# Side-chain swaps in a minibinder against an E. coli HEAT-repeat protein

The starting design is a helical minibinder of 77 residues that lays its second and third helices against the lyase containing HEAT-repeat protein of Escherichia coli. All structures and outcomes here are computed, not measured, so real binding may differ.

Target sequence: MEMSETGPAFAININKYDNSDIRDCFVEMLQDKNEEVRIEAIIGLSYRKDKRVLSVLCDELKKNTVYDDIIEAAGELGDKTLLPVLDTMLYKFDDNEIITSAIDKLKRS

Starting binder: PTEDERELQRLVEEGRARGLSSKDILRALMFFAFFQAMEYKAQLEEASGGEAERIRDALRRLQEAFFKYFEEVIASQ

Backbone model:
């Protein structure tokens, strides 16, 4: 069961608001001990194209279990340096549709 | 108003009374709401039927209240 199907995305509800204060708050949240807080921060920064999320996002994509929201965030961030890890994930996971969509987004950016 | 709504309101009102910056108030709102959402999601994993539905409703109301107060702080900048 993947959390993206049941989890709310608070960050998405406020994605139309963007300024340095909001981004800085999300960056601080990337270090939270709570996984849900970290996921919301990853989503919030990725939608805002804030490259400070890149290393954390890459680390999440390398895990054995990856939430759909994280894969979607990779497509939204638009950083092509994520293409190698997403390509590797195609061999690792049966659900290629979400991964393929993220790859296509990155190639078009 | 729910307990969550009252806490979000308190964070804004007390932050303004203390002269906190908008950034500090936004941080407080975000940390409370995201932490509280984690608590509801953990409860939801153990719940079923009507209990699960009540928890989903509480989570939805938390999101709505968070958005309301978040917008108030942004608009007051």

On binder helix 2, Met30 and Phe34 cover a hydrophobic patch around the target's Phe26 and Met29, while Lys23, Arg27 and Lys41 form salt bridges with the target's Asp24, Glu28 and Glu36, respectively. On helix 3, Phe67, Phe70, Glu71 and Ile74 gather around the target's Tyr17. Both helices meet the target's Phe10.

Each candidate is made from the incumbent, the best design so far, and compared with it.

## Tryptophan in place of Phe70

With tryptophan in place of Phe70, the candidate is likely a far poorer binder than the incumbent. The phenylalanine rests against the target's Ile14, Tyr17 and Ile22, whereas the candidate cannot be placed reliably on the target. The double ring may be too bulky for this site.

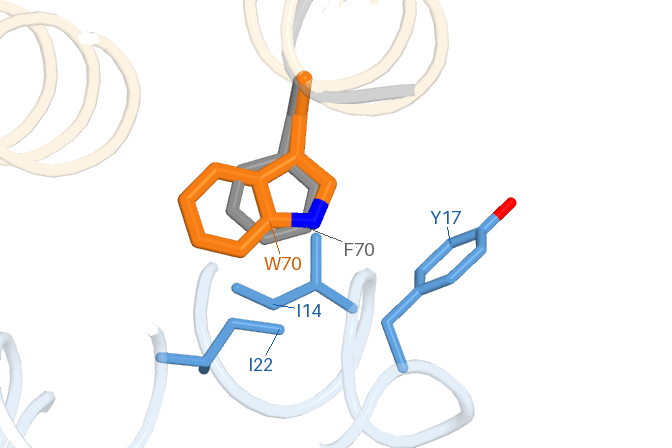
Tryptophan (orange) in place of Phe70 (gray), overlaid on the earlier pose, with target Ile14, Tyr17 and Ile22 in blue. Only one of the repeated predictions is pictured each time, with dashes for its possible hydrogen bonds; the discussion ignores those that don't recur across predictions.

## Leucine in place of Phe70

The binder takes leucine in place of Phe70, with no net effect predicted on binding. Leucine keeps the target's Tyr17 but gives up Ile14 and Ile22. Elsewhere, binder Phe35 gains target Val37, and binder Met30 loses target Met29. The gain may offset the losses, and the incumbent stays.

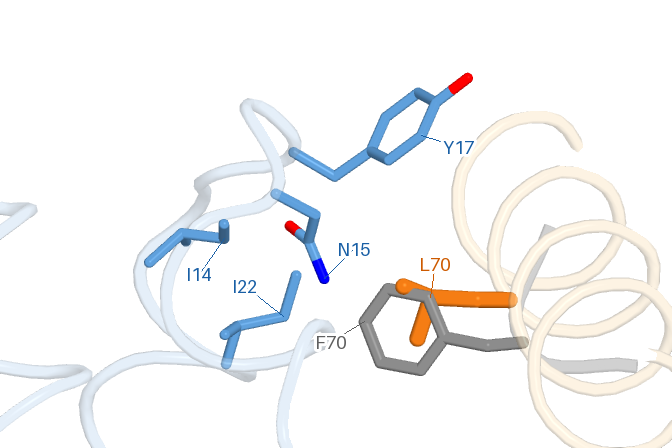
Leucine in place of Phe70, with target Ile14, Asn15, Tyr17 and Ile22.

## Glycine in place of Met30

In this model, glycine in place of Met30 appears to leave the binder far worse at binding the target. Methionine lies across the target's Cys25, Phe26 and Met29, and without it no dependable binding arrangement emerges. Glycine probably leaves that patch uncovered, and its flexibility may also weaken helix 2.

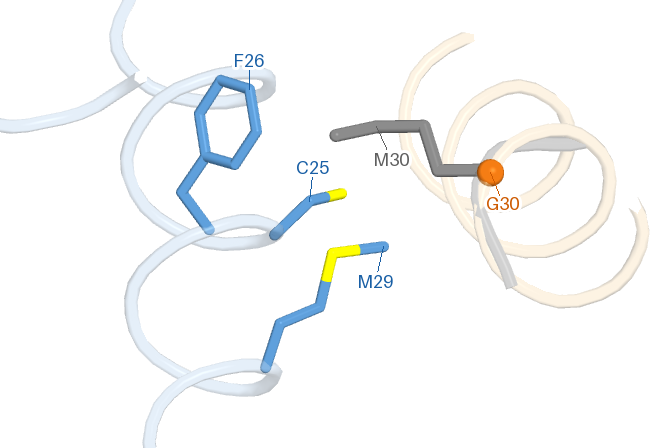
Glycine in place of Met30, overlaid on the earlier pose, with target Cys25, Phe26 and Met29.

## Phenylalanine in place of Lys41

Phenylalanine in place of Lys41 likely makes a poorer binder than the incumbent. The lysine, on helix 2, pairs with the target's Glu36, and an uncharged ring cannot form that salt bridge. The candidate's position on the target is uncertain, so any new contacts are unknown.

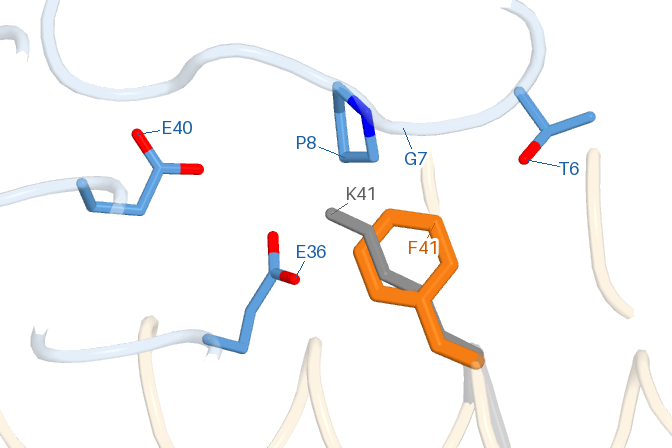
Phenylalanine in place of Lys41, overlaid on the earlier pose, with target Thr6, Pro8, Glu36 and Glu40.

## Alanine in place of Lys41

The binder receives alanine in place of Lys41, and impaired binding is expected. The salt bridge to target Glu36 is again impossible, and the placement is again doubtful. Alanine is small and suits helices, which points to the missing charge more than to crowding.

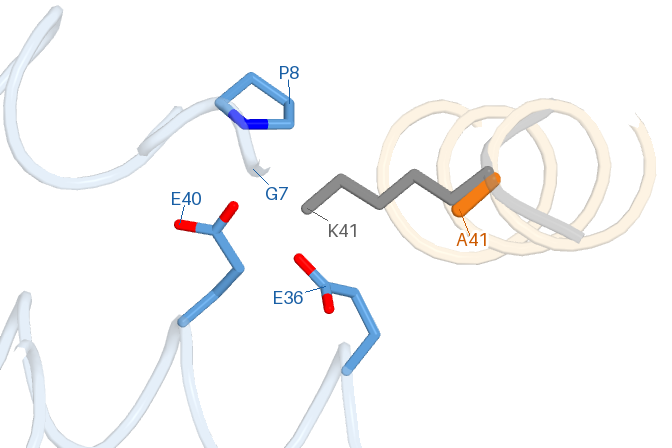
Alanine in place of Lys41, overlaid on the earlier pose, with target Gly7, Pro8, Glu36 and Glu40.

## Tyrosine in place of Phe70

As modelled, tyrosine in place of Phe70 leaves the binder much worse at binding. Packing against the target's Ile14, Tyr17 and Ile22 gives way to an unreliable complex. Tyrosine adds only a hydroxyl, but burying one without a hydrogen-bond partner is costly, and that may be the trouble here.

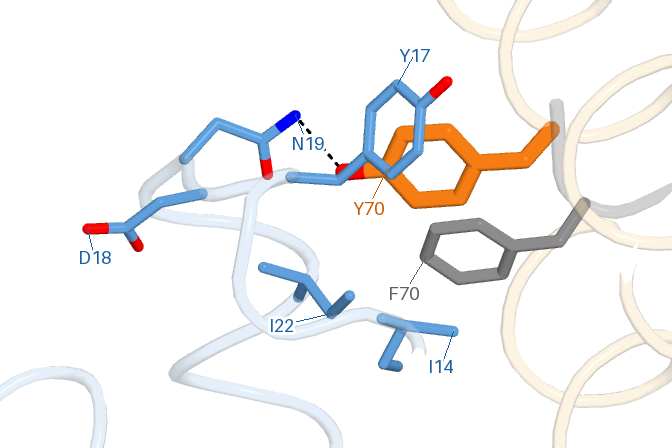
Tyrosine in place of Phe70, with target Ile14, Tyr17, Asp18, Asn19 and Ile22.

## Leucine in place of Lys41

With leucine in place of Lys41, the candidate is likely a weaker binder than the incumbent. It has no clear seat on the target. A medium-sized hydrophobic side chain apparently cannot make up for the lysine's pairing with target Glu36 either.

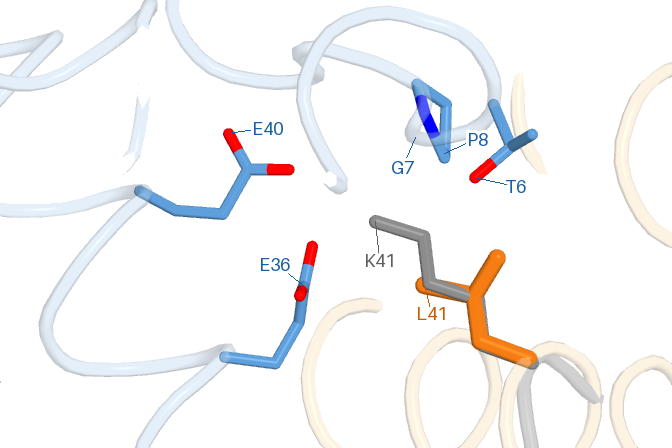
Leucine in place of Lys41, overlaid on the earlier pose, with target Thr6, Pro8, Glu36 and Glu40.

## Tryptophan in place of Glu71

This swap puts tryptophan in place of Glu71, and a large impairment of binding is predicted. The glutamate both leans on the target's Tyr17 and hydrogen-bonds to it, while the candidate yields no trustworthy arrangement. Losing that hydrogen-bond acceptor, adding bulk, or both could be responsible.

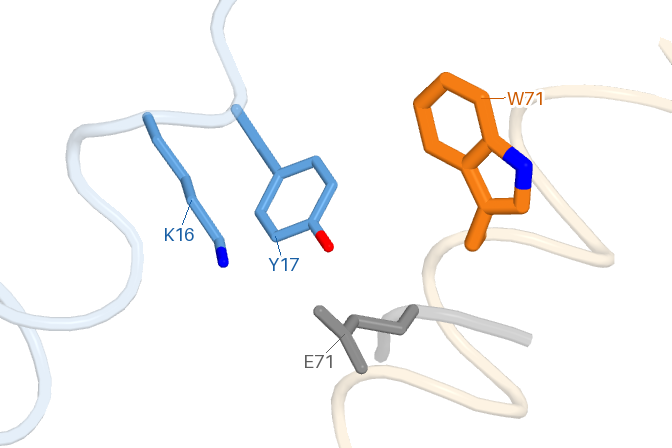
Tryptophan in place of Glu71, with target Lys16 and Tyr17.

## Threonine in place of Ile74

In the model, threonine in place of Ile74 appears to worsen binding. Isoleucine sits against the target's Tyr17 and Ile22, but threonine only grazes its Asn19. Contacts elsewhere are traded: binder Met30, for example, gains target Ile22 and loses Met29. The smaller, more polar side chain probably covers this hydrophobic surface less well.

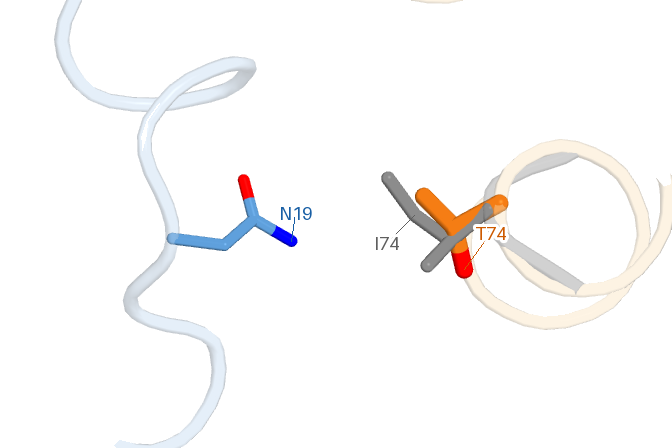
Threonine in place of Ile74, with the old binder overlaid on the new pose and target Asn19 drawn.

## Valine in place of Leu59

Valine in place of Leu59 likely gives a poorer binder than the incumbent. The leucine, on helix 3, has no consistent target contact, and valine merely brushes the target's Met3 and Ala11. Yet the whole binder shifts, gaining contacts with target Val37 and Lys16 while losing others, including that of binder Ala33 with target Phe10. Valine branches close to the backbone and is less suited to helices, so the effect may be indirect.

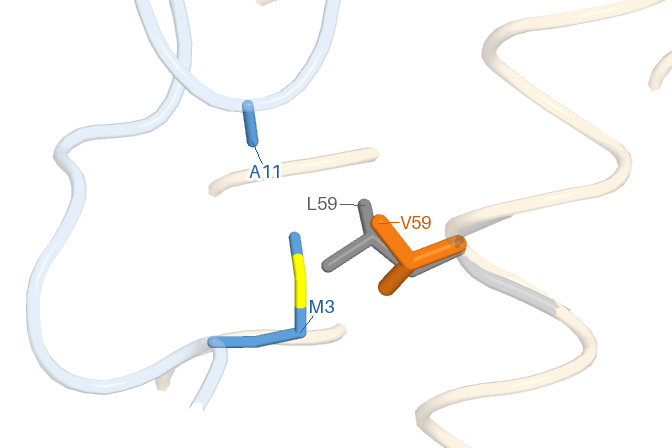
Valine in place of Leu59, with the old binder overlaid on the new pose and target Met3 and Ala11 drawn.

## Glycine in place of Lys41

The binder takes glycine in place of Lys41, and the computed result is weaker binding. No side chain remains to reach target Glu36, and the complex is poorly defined. Replacements of very different sizes all fare worse here, suggesting that the positive charge matters.

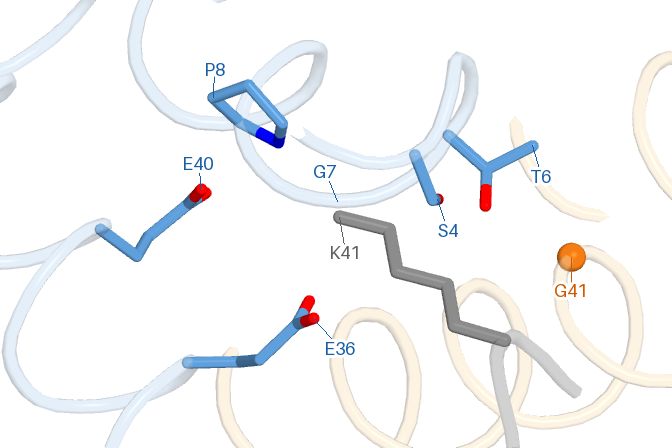
Glycine in place of Lys41, with target Ser4, Thr6, Pro8, Glu36 and Glu40.

## Arginine in place of Phe31

In this model, arginine in place of Phe31 appears to leave the binder better at binding the target. On helix 2, a ring resting on target Met29 is exchanged for a salt bridge with target Asp32. Binder Leu59 also gains target Thr6. A long, positive side chain plausibly suits the acidic rim of the hydrophobic patch. This candidate becomes the incumbent, and Arg31 is carried forward.

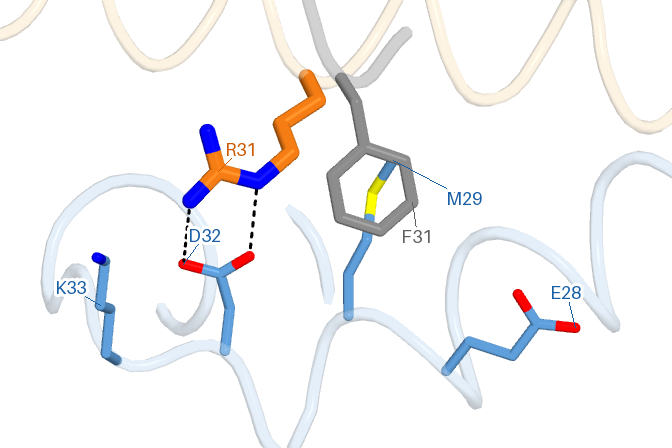
Arginine in place of Phe31, with target Glu28, Met29, Asp32 and Lys33.

## Methionine in place of Phe70

With methionine in place of Phe70, the candidate is likely a poorer binder than the Arg31 incumbent. Methionine retains the target's Tyr17 but not Ile14 or Ile22. Among other changes, binder Ile74 also loses target Ile22, while binder Phe34 picks up target Ile14. A flexible chain seems to fill this site less fully than the ring.

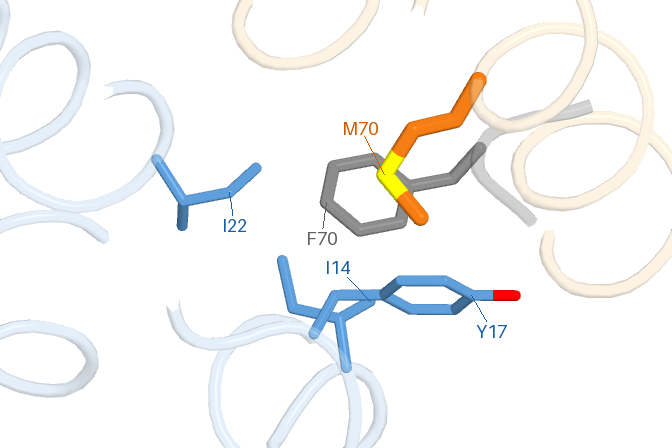
Methionine in place of Phe70, with target Ile14, Tyr17 and Ile22.

## Isoleucine in place of Leu26

The binder receives isoleucine in place of Leu26, and binding is predicted to suffer. This helix 2 leucine lightly touches the target's Ile22 and Cys25, and isoleucine brushes only Cys25. So small a change in contacts does not explain the result.

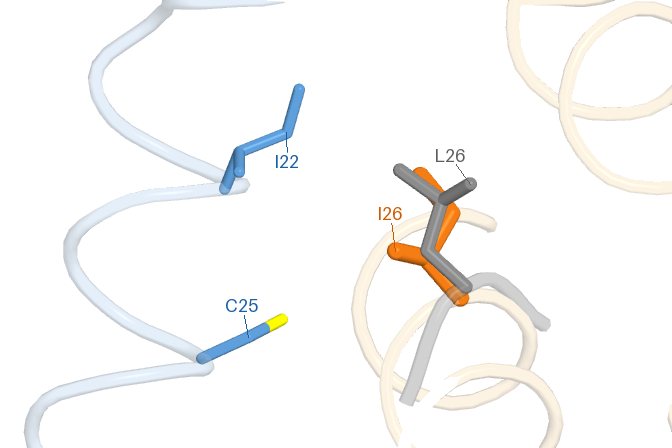
Isoleucine in place of Leu26, with target Ile22 and Cys25.

## Methionine in place of Phe67

As modelled, methionine in place of Phe67 leaves the binder far better at binding. The ring contacts the target's Asn13, Ile14, Lys16 and Tyr17, whereas methionine keeps just Asn13 and Ile14. On the other helix, binder Phe34 gains target Ala11, and binder Lys41 hydrogen-bonds to the backbone of target Pro8. Binder Leu59 loses target Thr6.

The slimmer side chain may let both helices settle more comfortably, even though it touches less of the target itself. The new incumbent carries Arg31 and Met67.

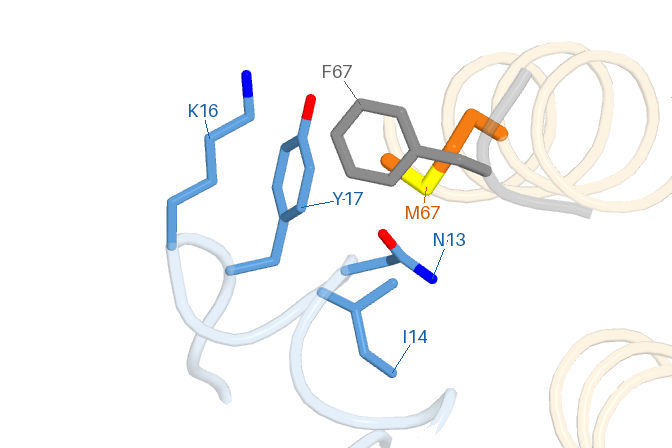
Methionine in place of Phe67, with target Asn13, Ile14, Lys16 and Tyr17.

## Leucine in place of Phe70, alongside Arg31 and Met67

Leucine in place of Phe70 now likely makes a poorer binder than the incumbent. It holds the target's Ile14 and Tyr17 but misses Ile22. Binder Met67 also loses target Asn13, and binder Phe34 loses target Ala11. The same swap is neutral in the starting design, so context matters: perhaps the ring at 70 is harder to spare once the neighbouring ring at 67 is gone.

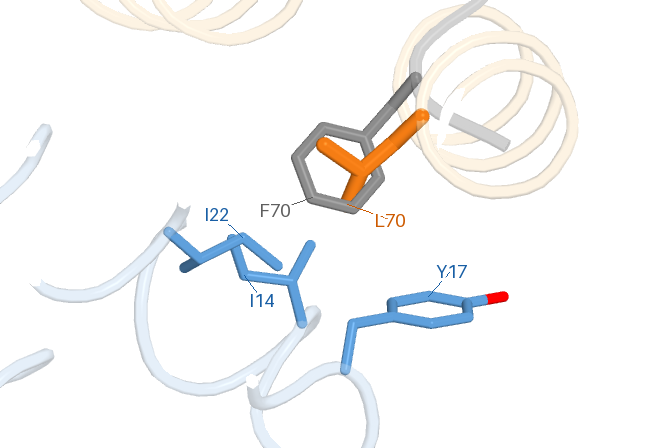
Leucine in place of Phe70, with target Ile14, Tyr17 and Ile22.

## Glycine in place of Met38

This swap puts glycine in place of Met38, and enhanced binding is expected. The methionine, on helix 2, lies against target Glu36, which glycine scarcely reaches. Binder Leu59 gains target Thr6 and Phe10, and binder Glu71 forms a salt bridge with target Lys16. In exchange, binder Lys23, Phe34 and Lys41 lose their respective links to target Glu28, Ala11 and Pro8.

Removing hydrophobic bulk beside an acidic residue may let the binder reseat, although these mixed changes do not establish the cause. Gly38 is kept.

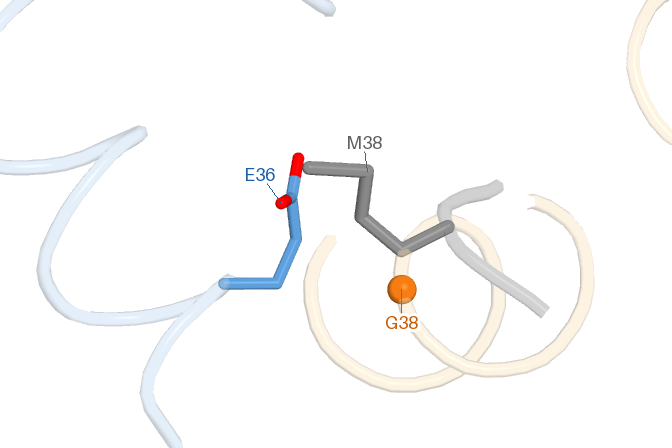
Glycine in place of Met38, with target Glu36.

## The resulting design

The best design overall combines Arg31, Gly38 and Met67. It is predicted to bind far better than the start, and its interface is modelled with confidence.

Final binder: PTEDERELQRLVEEGRARGLSSKDILRALMRFAFFQAGEYKAQLEEASGGEAERIRDALRRLQEAFMKYFEEVIASQ

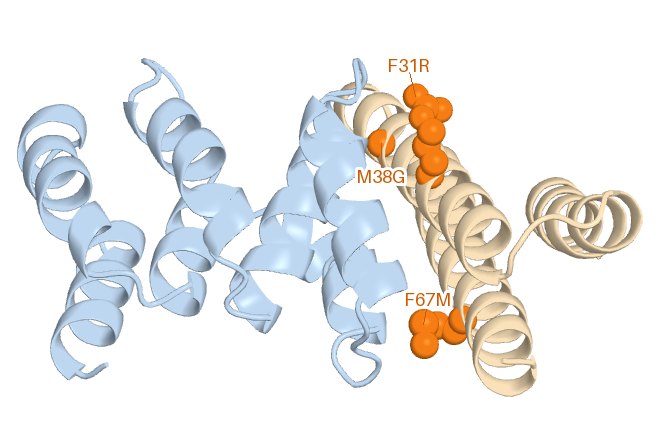
The whole final complex, with the target in pale blue, the binder in pale orange and the side chains that differ from the start as orange spheres.

## What this target wants from a binder

The predictions favor a hydrophobic centre on two helices. Binder Met30 and Phe34 cover the target's Phe26 and Met29, while binder Ala33, Ala37, Leu59, Leu62 and Phe66 help enclose its Phe10. Around target Ile14, Tyr17 and Ile22, the binder does best with phenylalanine at 70, flexible methionine at 67 and hydrophobic isoleucine at 74.

At the rim, they favor complementary charges. Binder Lys23, Arg27, Arg31, Lys41 and Arg56 meet target Asp24, Glu28, Asp32, Glu36 and Glu5, respectively, and binder Glu71 engages target Lys16 and Tyr17. At binder position 38, glycine is preferred to methionine.

In the binder, the predictions argue against enlarging the ring at 70 or adding a hydroxyl to it, stripping the side chain from 30, putting tryptophan at 71, and removing the charge at 41. Non-aromatic replacements at 70 are neutral at best, and even the modest swaps to isoleucine at 26, valine at 59 and threonine at 74 are expected to weaken binding.